# Fitting a minibinder to an Opitutae four-helix bundle

The starting design is a 76-residue minibinder that lays a strand, a helix and the loop between them against its target, a four-helix bundle protein from Opitutae (possibly one domain of it).

Target sequence: MPAIFDHERLVAYQRALKFIAWVAPLLDELPAKISVRDQLDRASTSIPLNLAEGNGKRSFVDRSRYLDSARGSGLECAACLDVLVTRRLLTAERADEGKSILLEVVSTTAGLIAHFAKQVREEQAEYGAAGRTEEKEEEEEEEEEKE

Starting binder sequence: QRVSREDRENARDYQRAFRERGVDIEVSVFLDEQGEPVFSFDAVGVEEDEFFRLLVQLMPELGPIIQYADIRLRER

Co-folded model of the target and the binder:
Amino acid sequence: MPAIFDHERLVAYQRALKFIAWVAPLLDELPAKISVRDQLDRASTSIPLNLAEGNGKRSFVDRSRYLDSARGSGLECAACLDVLVTRRLLTAERADEGKSILLEVVSTTAGLIAHFAKQVREEQAEYGAAGRTEEKEEEEEEEEEKE
Amino acid sequence: QRVSREDRENARDYQRAFRERGVDIEVSVFLDEQGEPVFSFDAVGVEEDEFFRLLVQLMPELGPIIQYADIRLRER
């Protein structure tokens, strides 16, 4: 099926939705009153939402901010799984399944952050070069006027 | 608007890497309406979790991140 929105084609977004599908039955099994369940629910939901919103931003800096939030939420999910294992509400084997998906999300999101950081450096280098050219032209004009 | 030589070479590199690992796959690249490259992965007989595990593993090895992918996993 062709994508309707560009973010649907993001590899990180597709894996984030896989994690949502994986975590859903776990959230249904957990006691409703434990705070780590609510943290996991919020953090897992935040991943695809931040990826989608960041992908819609025009500036690379704004994109990177949302991507960093998504990456942080992915790490928070992994920590939530560790807490659940420690509390004996989740087996280590099942947590490893979720962590494997989260590693894919975090690593692909980190790759996007690095990609856009490179784009910012390249834009700054091109702008700086253009600015130096203008400065040279101004200096040459000033020198000619002194004569 | 044409797909860059680098992106075409990257598609071939991914295709080779997947096939070396036994995946029956075609990889190509096209530009979307905004001129962004989209890598098309068309594979037969590989499960979704294994496909993505391999894709994510290959990105740092081959260098370029795959930002946008159009993925089709077909049964035998």

The binder's Gln67 and Ala69 form backbone-to-backbone hydrogen bonds with target Val11 and Arg9, while Tyr68 between them reaches target Asn55. On the binder's second helix, Phe52, Leu55 and Met59 gather around target Val11, and Asp49 pairs with target Arg15 and Lys18.

All structures, and the effect of every sequence change, are computed rather than measured. Each mutant is made from the running best, initially the starting design, and compared with it.

## 1. Val56Glu

Val56, on the binder's second helix, rests against target Glu104 and Thr108. Is predicted binding worse or better with Val56Glu?

Far worse, and the mutant is dropped. The model cannot place it reliably on the target. A carboxylate here would probably be partly buried and repelled by target Glu104.

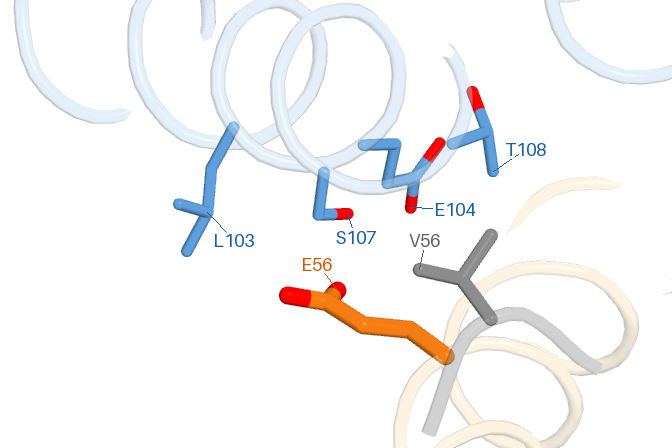
Val56Glu laid onto the earlier pose near target Glu104 and Thr108, with the old side chain gray, the new one orange and target residues blue. Only one of the repeated predictions is pictured each time, with dashes for its possible hydrogen bonds; only those that persist from model to model count as bonds in the text.

## 2. Asp32Lys

Asp32, on the binder's first strand, lies near another negative charge, target Asp6. With Asp32Lys, is the binder predicted to become less sticky?

No, about equally sticky, so Asp32 stays. Lys32 forms a salt bridge with target Asp6, and binder Glu36 gains hydrogen bonds to target His115 and Gln119. However, binder Leu55 and Met59 slip off target Val11, which may offset those gains.

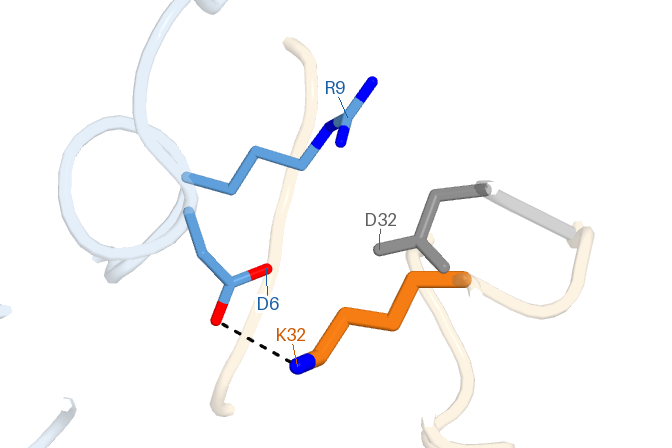
Asp32Lys beside target Asp6 and Arg9.

## 3. Asp49Trp + Ala69Glu

Binder Asp49 makes salt bridges with target Arg15 and Lys18. Ala69, on the third strand, hydrogen-bonds through its backbone to target Arg9 and Gln14. Is predicted binding preserved with Asp49Trp + Ala69Glu?

No, it is greatly reduced, and neither substitution is kept. No dependable pose emerges. Tryptophan cannot form the salt bridges, and glutamate may crowd the paired backbones, but their effects cannot be separated here.

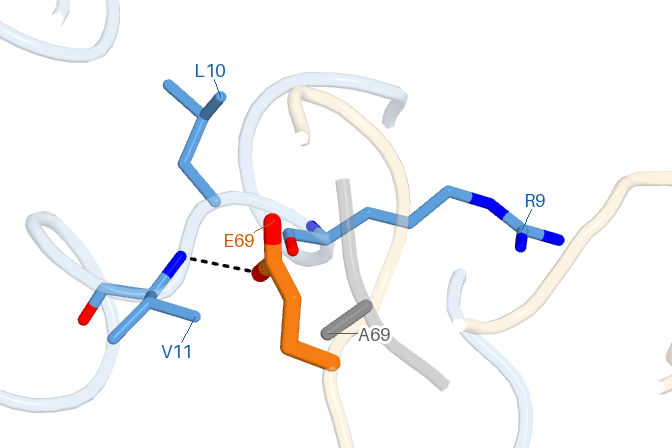
Ala69Glu beside target Arg9, Leu10 and Val11.

## 4. Ala69Thr

This time the only change is at binder Ala69, with its backbone bonds to target Arg9 and Gln14. Does Ala69Thr make modelled binding worse or better?

Far worse, so alanine remains. The binder's placement becomes uncertain. Threonine normally suits a strand, which suggests that even its small branched side chain is too bulky this close to the target.

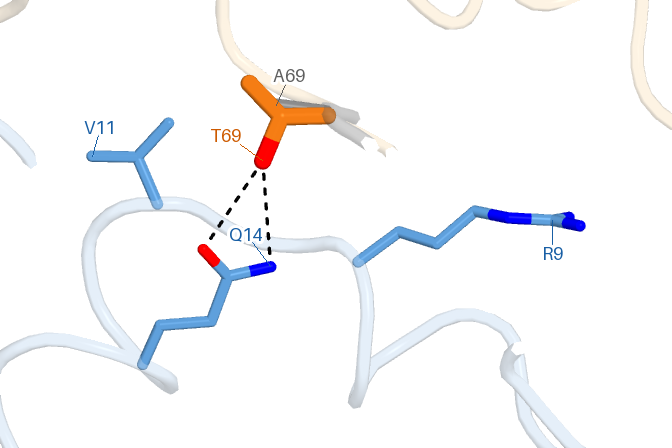
Ala69Thr among target Arg9, Val11 and Gln14.

## 5. Gln34Arg + Phe52Tyr

Gln34, in a binder loop, only grazes target Asp6, while Phe52 leans on target Val11 and Arg15. Is the binder expected to be less sticky with Gln34Arg + Phe52Tyr?

No, stickier, and this mutant becomes the running best. Arg34 forms a salt bridge with target Asp6 and a hydrogen bond to the backbone of target Asn55, despite the nearby positive charge of target Arg63. Tyr52 keeps an aromatic ring against target Arg15 and adds a hydrogen bond to target Gln14.

Elsewhere, binder Glu36 engages target His115 and Gln119, while Asp49 loses its bridge to target Arg15. The new polar bonds plausibly explain the gain, though neither substitution can be credited alone.

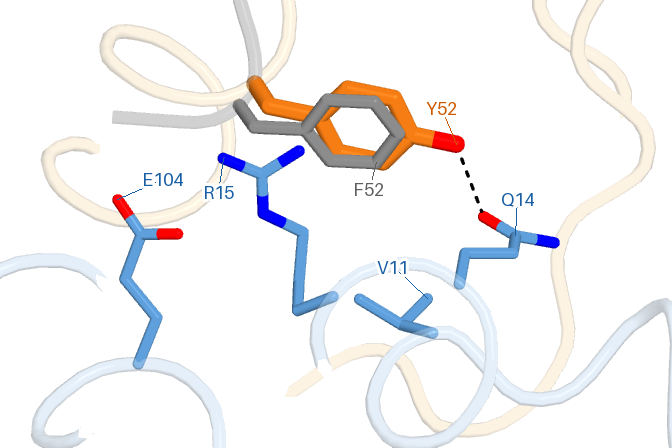
Phe52Tyr near target Val11, Gln14 and Arg15.

## 6. Asp49Lys + Gln67Met

Binder Asp49 now pairs only with target Lys18. Gln67 bonds to the backbones of target Val11 and Leu112 and lies against target Leu112 and His115. Does predicted binding hold up with Asp49Lys + Gln67Met?

No, it is reduced, and both are discarded. Lys49 finds no lasting partner. Met67 keeps the packing and the Val11 bond but lacks the bond to Leu112, and binder Glu36 lets go of target Gln119. Putting a positive charge near target Lys18 is a plausible cause, although methionine may contribute.

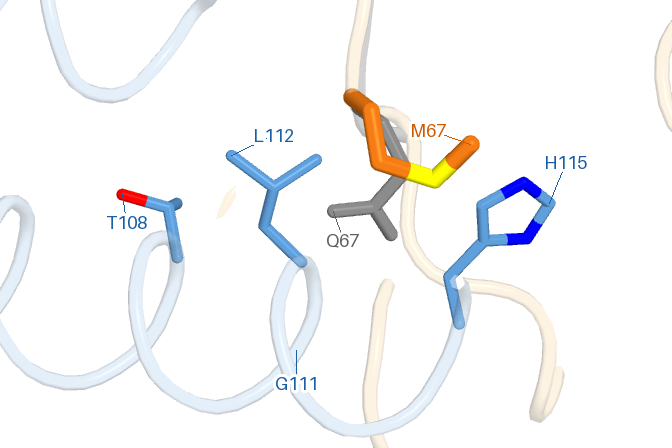
Gln67Met near target Thr108, Leu112 and His115.

## 7. Ala69Lys

Binder Ala69 still holds target Arg9 and Gln14 through its backbone. Is computed binding worse or better with Ala69Lys?

Far worse, with no trustworthy pose, and the running best stands. Lysine might be repelled by target Arg9, but neutral threonine is also unfavorable, so lack of room is the simpler inference.

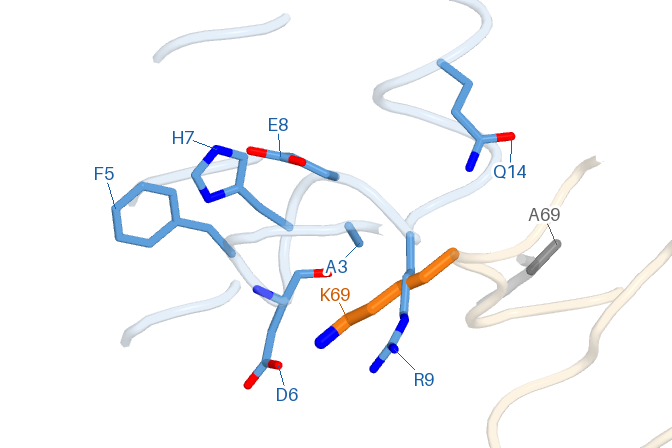
Ala69Lys laid onto the earlier pose near target Asp6, Arg9 and Gln14.

## 8. Glu36Pro + Ala69Asp

Glu36, on the binder's second strand, hydrogen-bonds to target His115 and Gln119, and Ala69 sits against the target's backbone at Arg9. Would Glu36Pro + Ala69Asp be predicted to make the binder less sticky?

Yes, much less sticky, and the pair is set aside. The model settles on no clear arrangement. Proline removes the carboxylate and can distort a strand, while aspartate again enlarges position 69. Either could be enough.

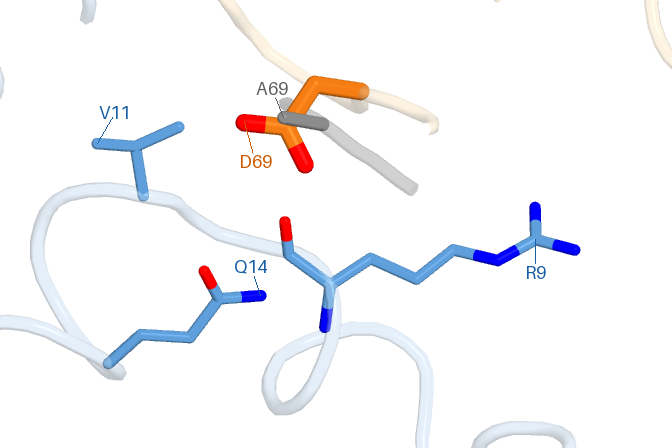
Ala69Asp among target Arg9, Val11 and Gln14.

## 9. Glu36Lys

Here binder Glu36, the partner of target His115 and Gln119, changes alone. Is modelled binding preserved with Glu36Lys?

No, it falls sharply, so glutamate stays. Lys36 abandons both hydrogen bonds for a salt bridge with target Asp6. Binder Asp49 regains target Arg15 and Tyr52 touches target Val11, yet these do not compensate. The links to His115 and Gln119 appear to matter more than another charge beside Asp6, which binder Arg34 already serves.

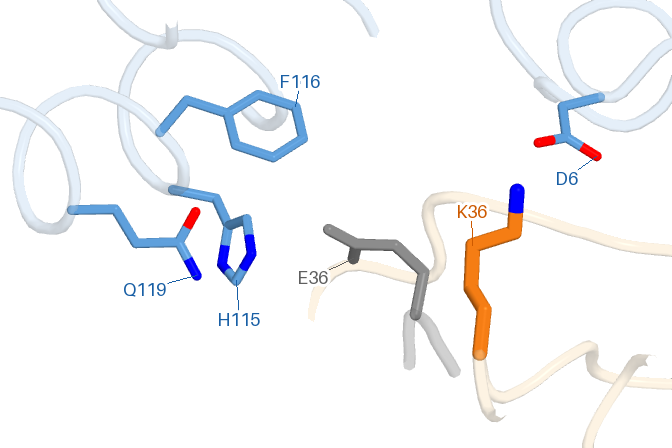
Glu36Lys with target Asp6, His115 and Gln119.

## 10. Arg34Ala

Binder Arg34 reaches from its loop to target Asp6 and the backbone of target Asn55, passing close to target Arg63. Is predicted binding worse or better with Arg34Ala?

Far worse, and arginine is retained. Ala34 makes no consistent contact with the target. Arginine's salt bridge and hydrogen bond evidently outweigh any repulsion from Arg63. This supports a role for Arg34 in mutant 5, while leaving the share of Tyr52 unknown.

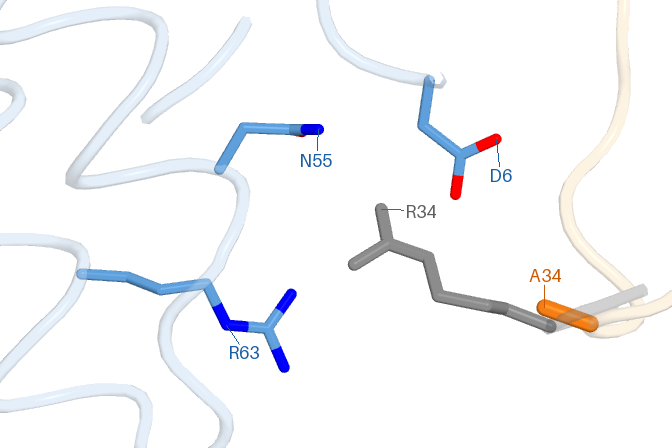
Arg34Ala near target Asp6, Asn55 and Arg63.

## 11. Gln67Asn

Gln67, in the loop before the binder's third strand, bonds to the backbones of target Val11 and Leu112 and rests on target Leu112 and His115. With Gln67Asn, is the binder expected to become less sticky?

No, stickier, making this the running best. Asn67 keeps the Val11 bond and the packing but gives up the bond to Leu112. The contacts do not explain the gain; perhaps the shorter amide fits with less strain.

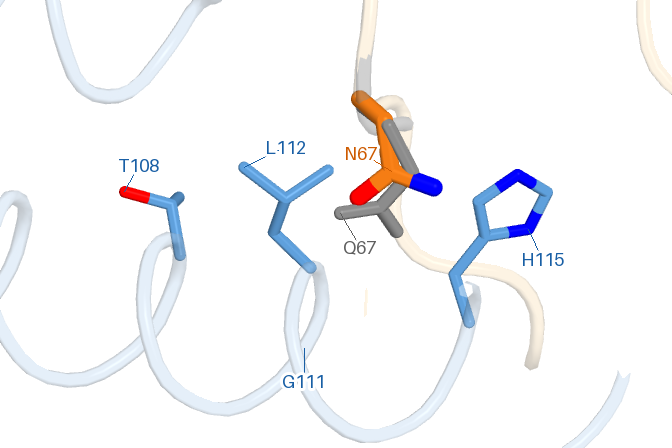
Gln67Asn near target Gly111, Leu112 and His115.

## 12. Pro64Phe

Pro64 lies in the same binder loop, without any persistent hold on the target. Is predicted binding preserved with Pro64Phe?

Preserved and improved, so Phe64 joins the running best. It makes no regular contact with the target either, but binder Tyr68 now touches target Leu112. The benefit is probably indirect: replacing a rigid proline may let the loop and neighboring strand settle differently.

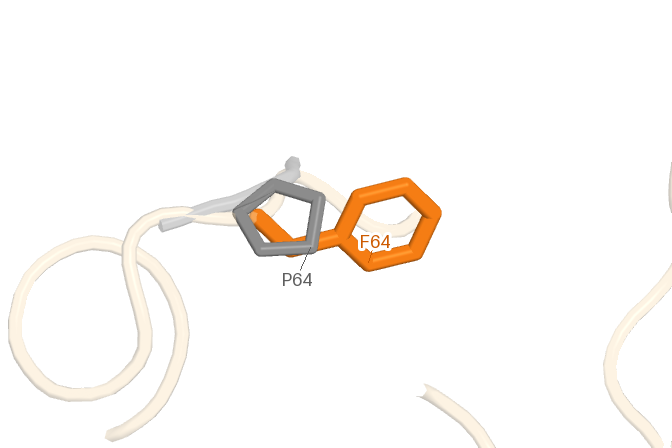
Pro64Phe, with no target residue near enough to draw.

## 13. Asn67Gln

Binder Asn67 pairs with the backbone of target Val11 and lies against target Leu112 and His115. With Phe64 present, does Asn67Gln make computed binding worse or better?

Worse, so asparagine stays. Gln67 makes the same contacts, which leaves the difference unexplained. Still, the shorter side chain is preferred with either proline or phenylalanine at position 64.

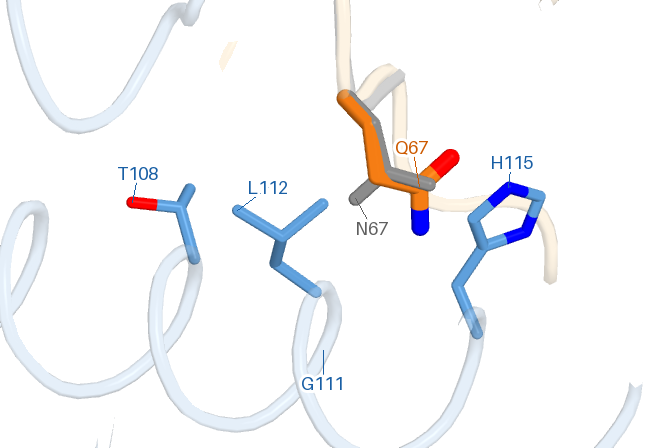
Asn67Gln near target Gly111, Leu112 and His115.

## 14. Asp32Asn

Binder Asp32 still sits near the matching charge of target Asp6. Is the binder predicted to be less sticky with Asp32Asn?

No, about equally sticky, and the substitution is not adopted. Asn32 hydrogen-bonds to target Asp6, but binder Arg34 loses its salt bridge to that residue and Tyr68 leaves target Leu112. One interaction with Asp6 seems simply to replace another.

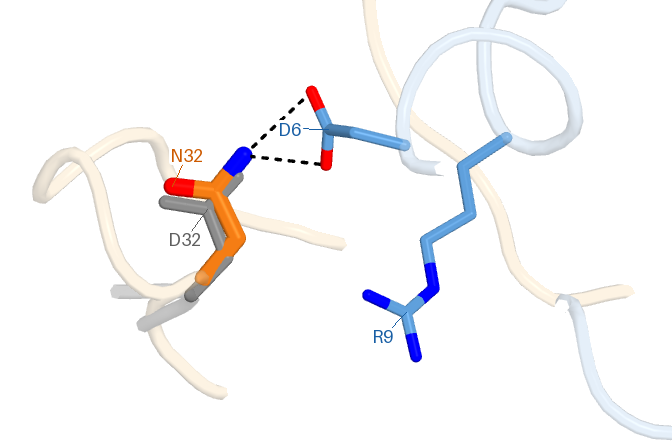
Asp32Asn beside target Asp6 and Arg9.

## 15. Ser28Glu + Asp70Asn

Ser28, on the binder's first strand, has no regular target partner. Asp70, on the third, forms a salt bridge with target Arg9. Is modelled binding preserved with Ser28Glu + Asp70Asn?

Yes, essentially preserved, and the running best is unchanged. Glu28 also stays clear of the target, while Asn70 hydrogen-bonds to target Arg9. Binder Phe30 and Tyr68 lose touch with target Arg9 and Leu112, respectively. A neutral hydrogen bond seems adequate at position 70, at least alongside Glu28.

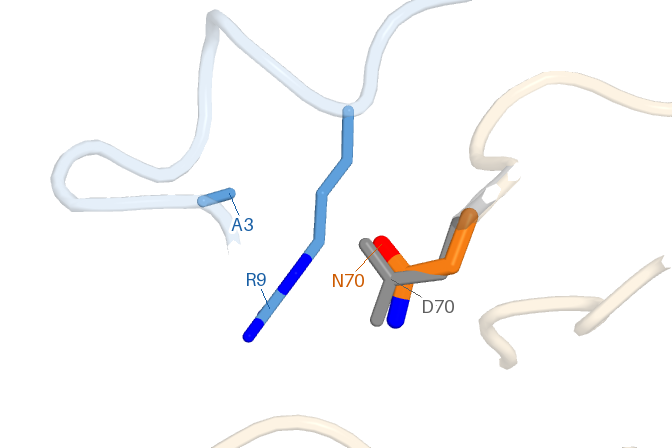
Asp70Asn near target Ala3 and Arg9.

## 16. Phe30Glu

Phe30, on the binder's first strand, lies against target Arg9. Is predicted binding worse or better with Phe30Glu?

Neither; it is about the same, and Phe30 remains. Glu30 does not pair with the arginine despite its opposite charge, and binder Tyr68 again leaves target Leu112. Both lost contacts appear dispensable, so the Tyr68 contact alone is unlikely to explain the benefit of Phe64.

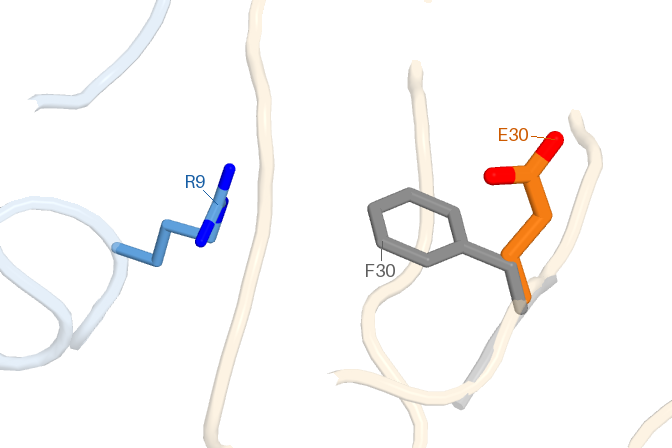
Phe30Glu beside target Arg9.

## 17. Arg72Lys

Arg72, farther along the binder's third strand, does not consistently touch the target. Is Arg72Lys expected to make the binder less sticky?

No, about equally sticky, so it is not carried forward. Lys72 likewise stays out of the interface, and keeping the same charge there probably changes little.

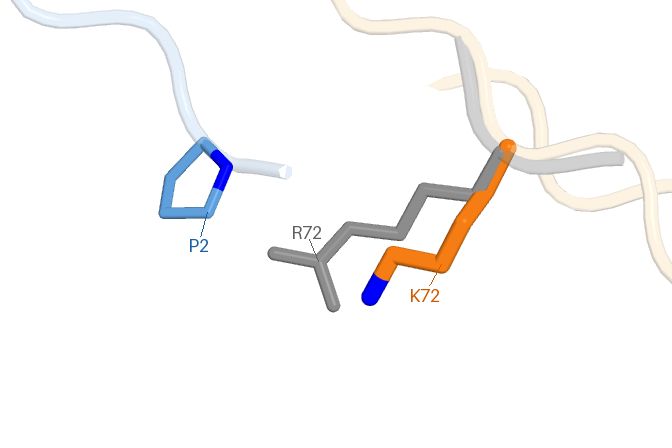
Arg72Lys near target Pro2.

## The resulting design

The best design overall is mutant 12, carrying Gln34Arg + Phe52Tyr + Pro64Phe + Gln67Asn. It is predicted to bind far better than the starting design, and its interface is modelled with confidence.

Final binder sequence: QRVSREDRENARDYQRAFRERGVDIEVSVFLDERGEPVFSFDAVGVEEDEFYRLLVQLMPELGFIINYADIRLRER

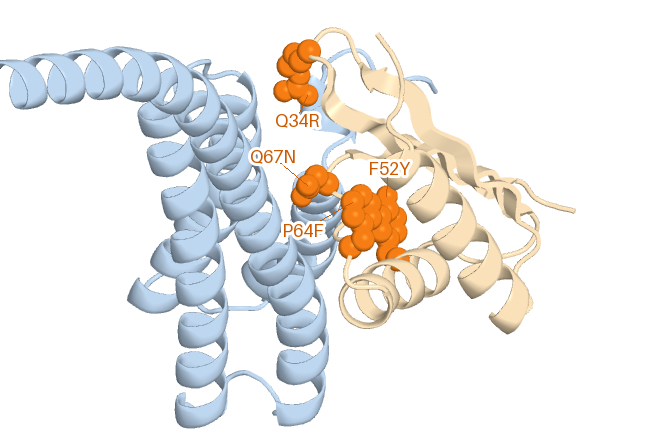
The final complex, with the target pale blue, the binder pale orange and side chains that differ from the start as orange spheres.

## What this target wants from a binder

The predictions favor close backbone pairing with target Arg9 and Val11, supplied by binder positions 69 and 67. Position 69 appears to need a very small side chain, since every mutant replacing its alanine fares far worse. Position 67 prefers asparagine to glutamine, and nearby position 64 prefers phenylalanine to proline, probably indirectly.

Around this core, the predictions favor arginine at binder position 34 for target Asp6 and Asn55, glutamate at 36 for target His115 and Gln119, and nonpolar valine at 56 against target Glu104. Tyr52 beside target Gln14 and Asp49 facing target Lys18 are sensible to keep, though neither is tested alone. The same caution applies to binder Leu55, Met59 and Tyr68, which line the interface but are never substituted.

Binder positions 28, 30, 32, 70 and 72 tolerate the substitutions tried, without predicted gain. The changes to avoid are added bulk at 69, a negative charge at 56, a positive charge at 36 and trimming away the arginine at 34.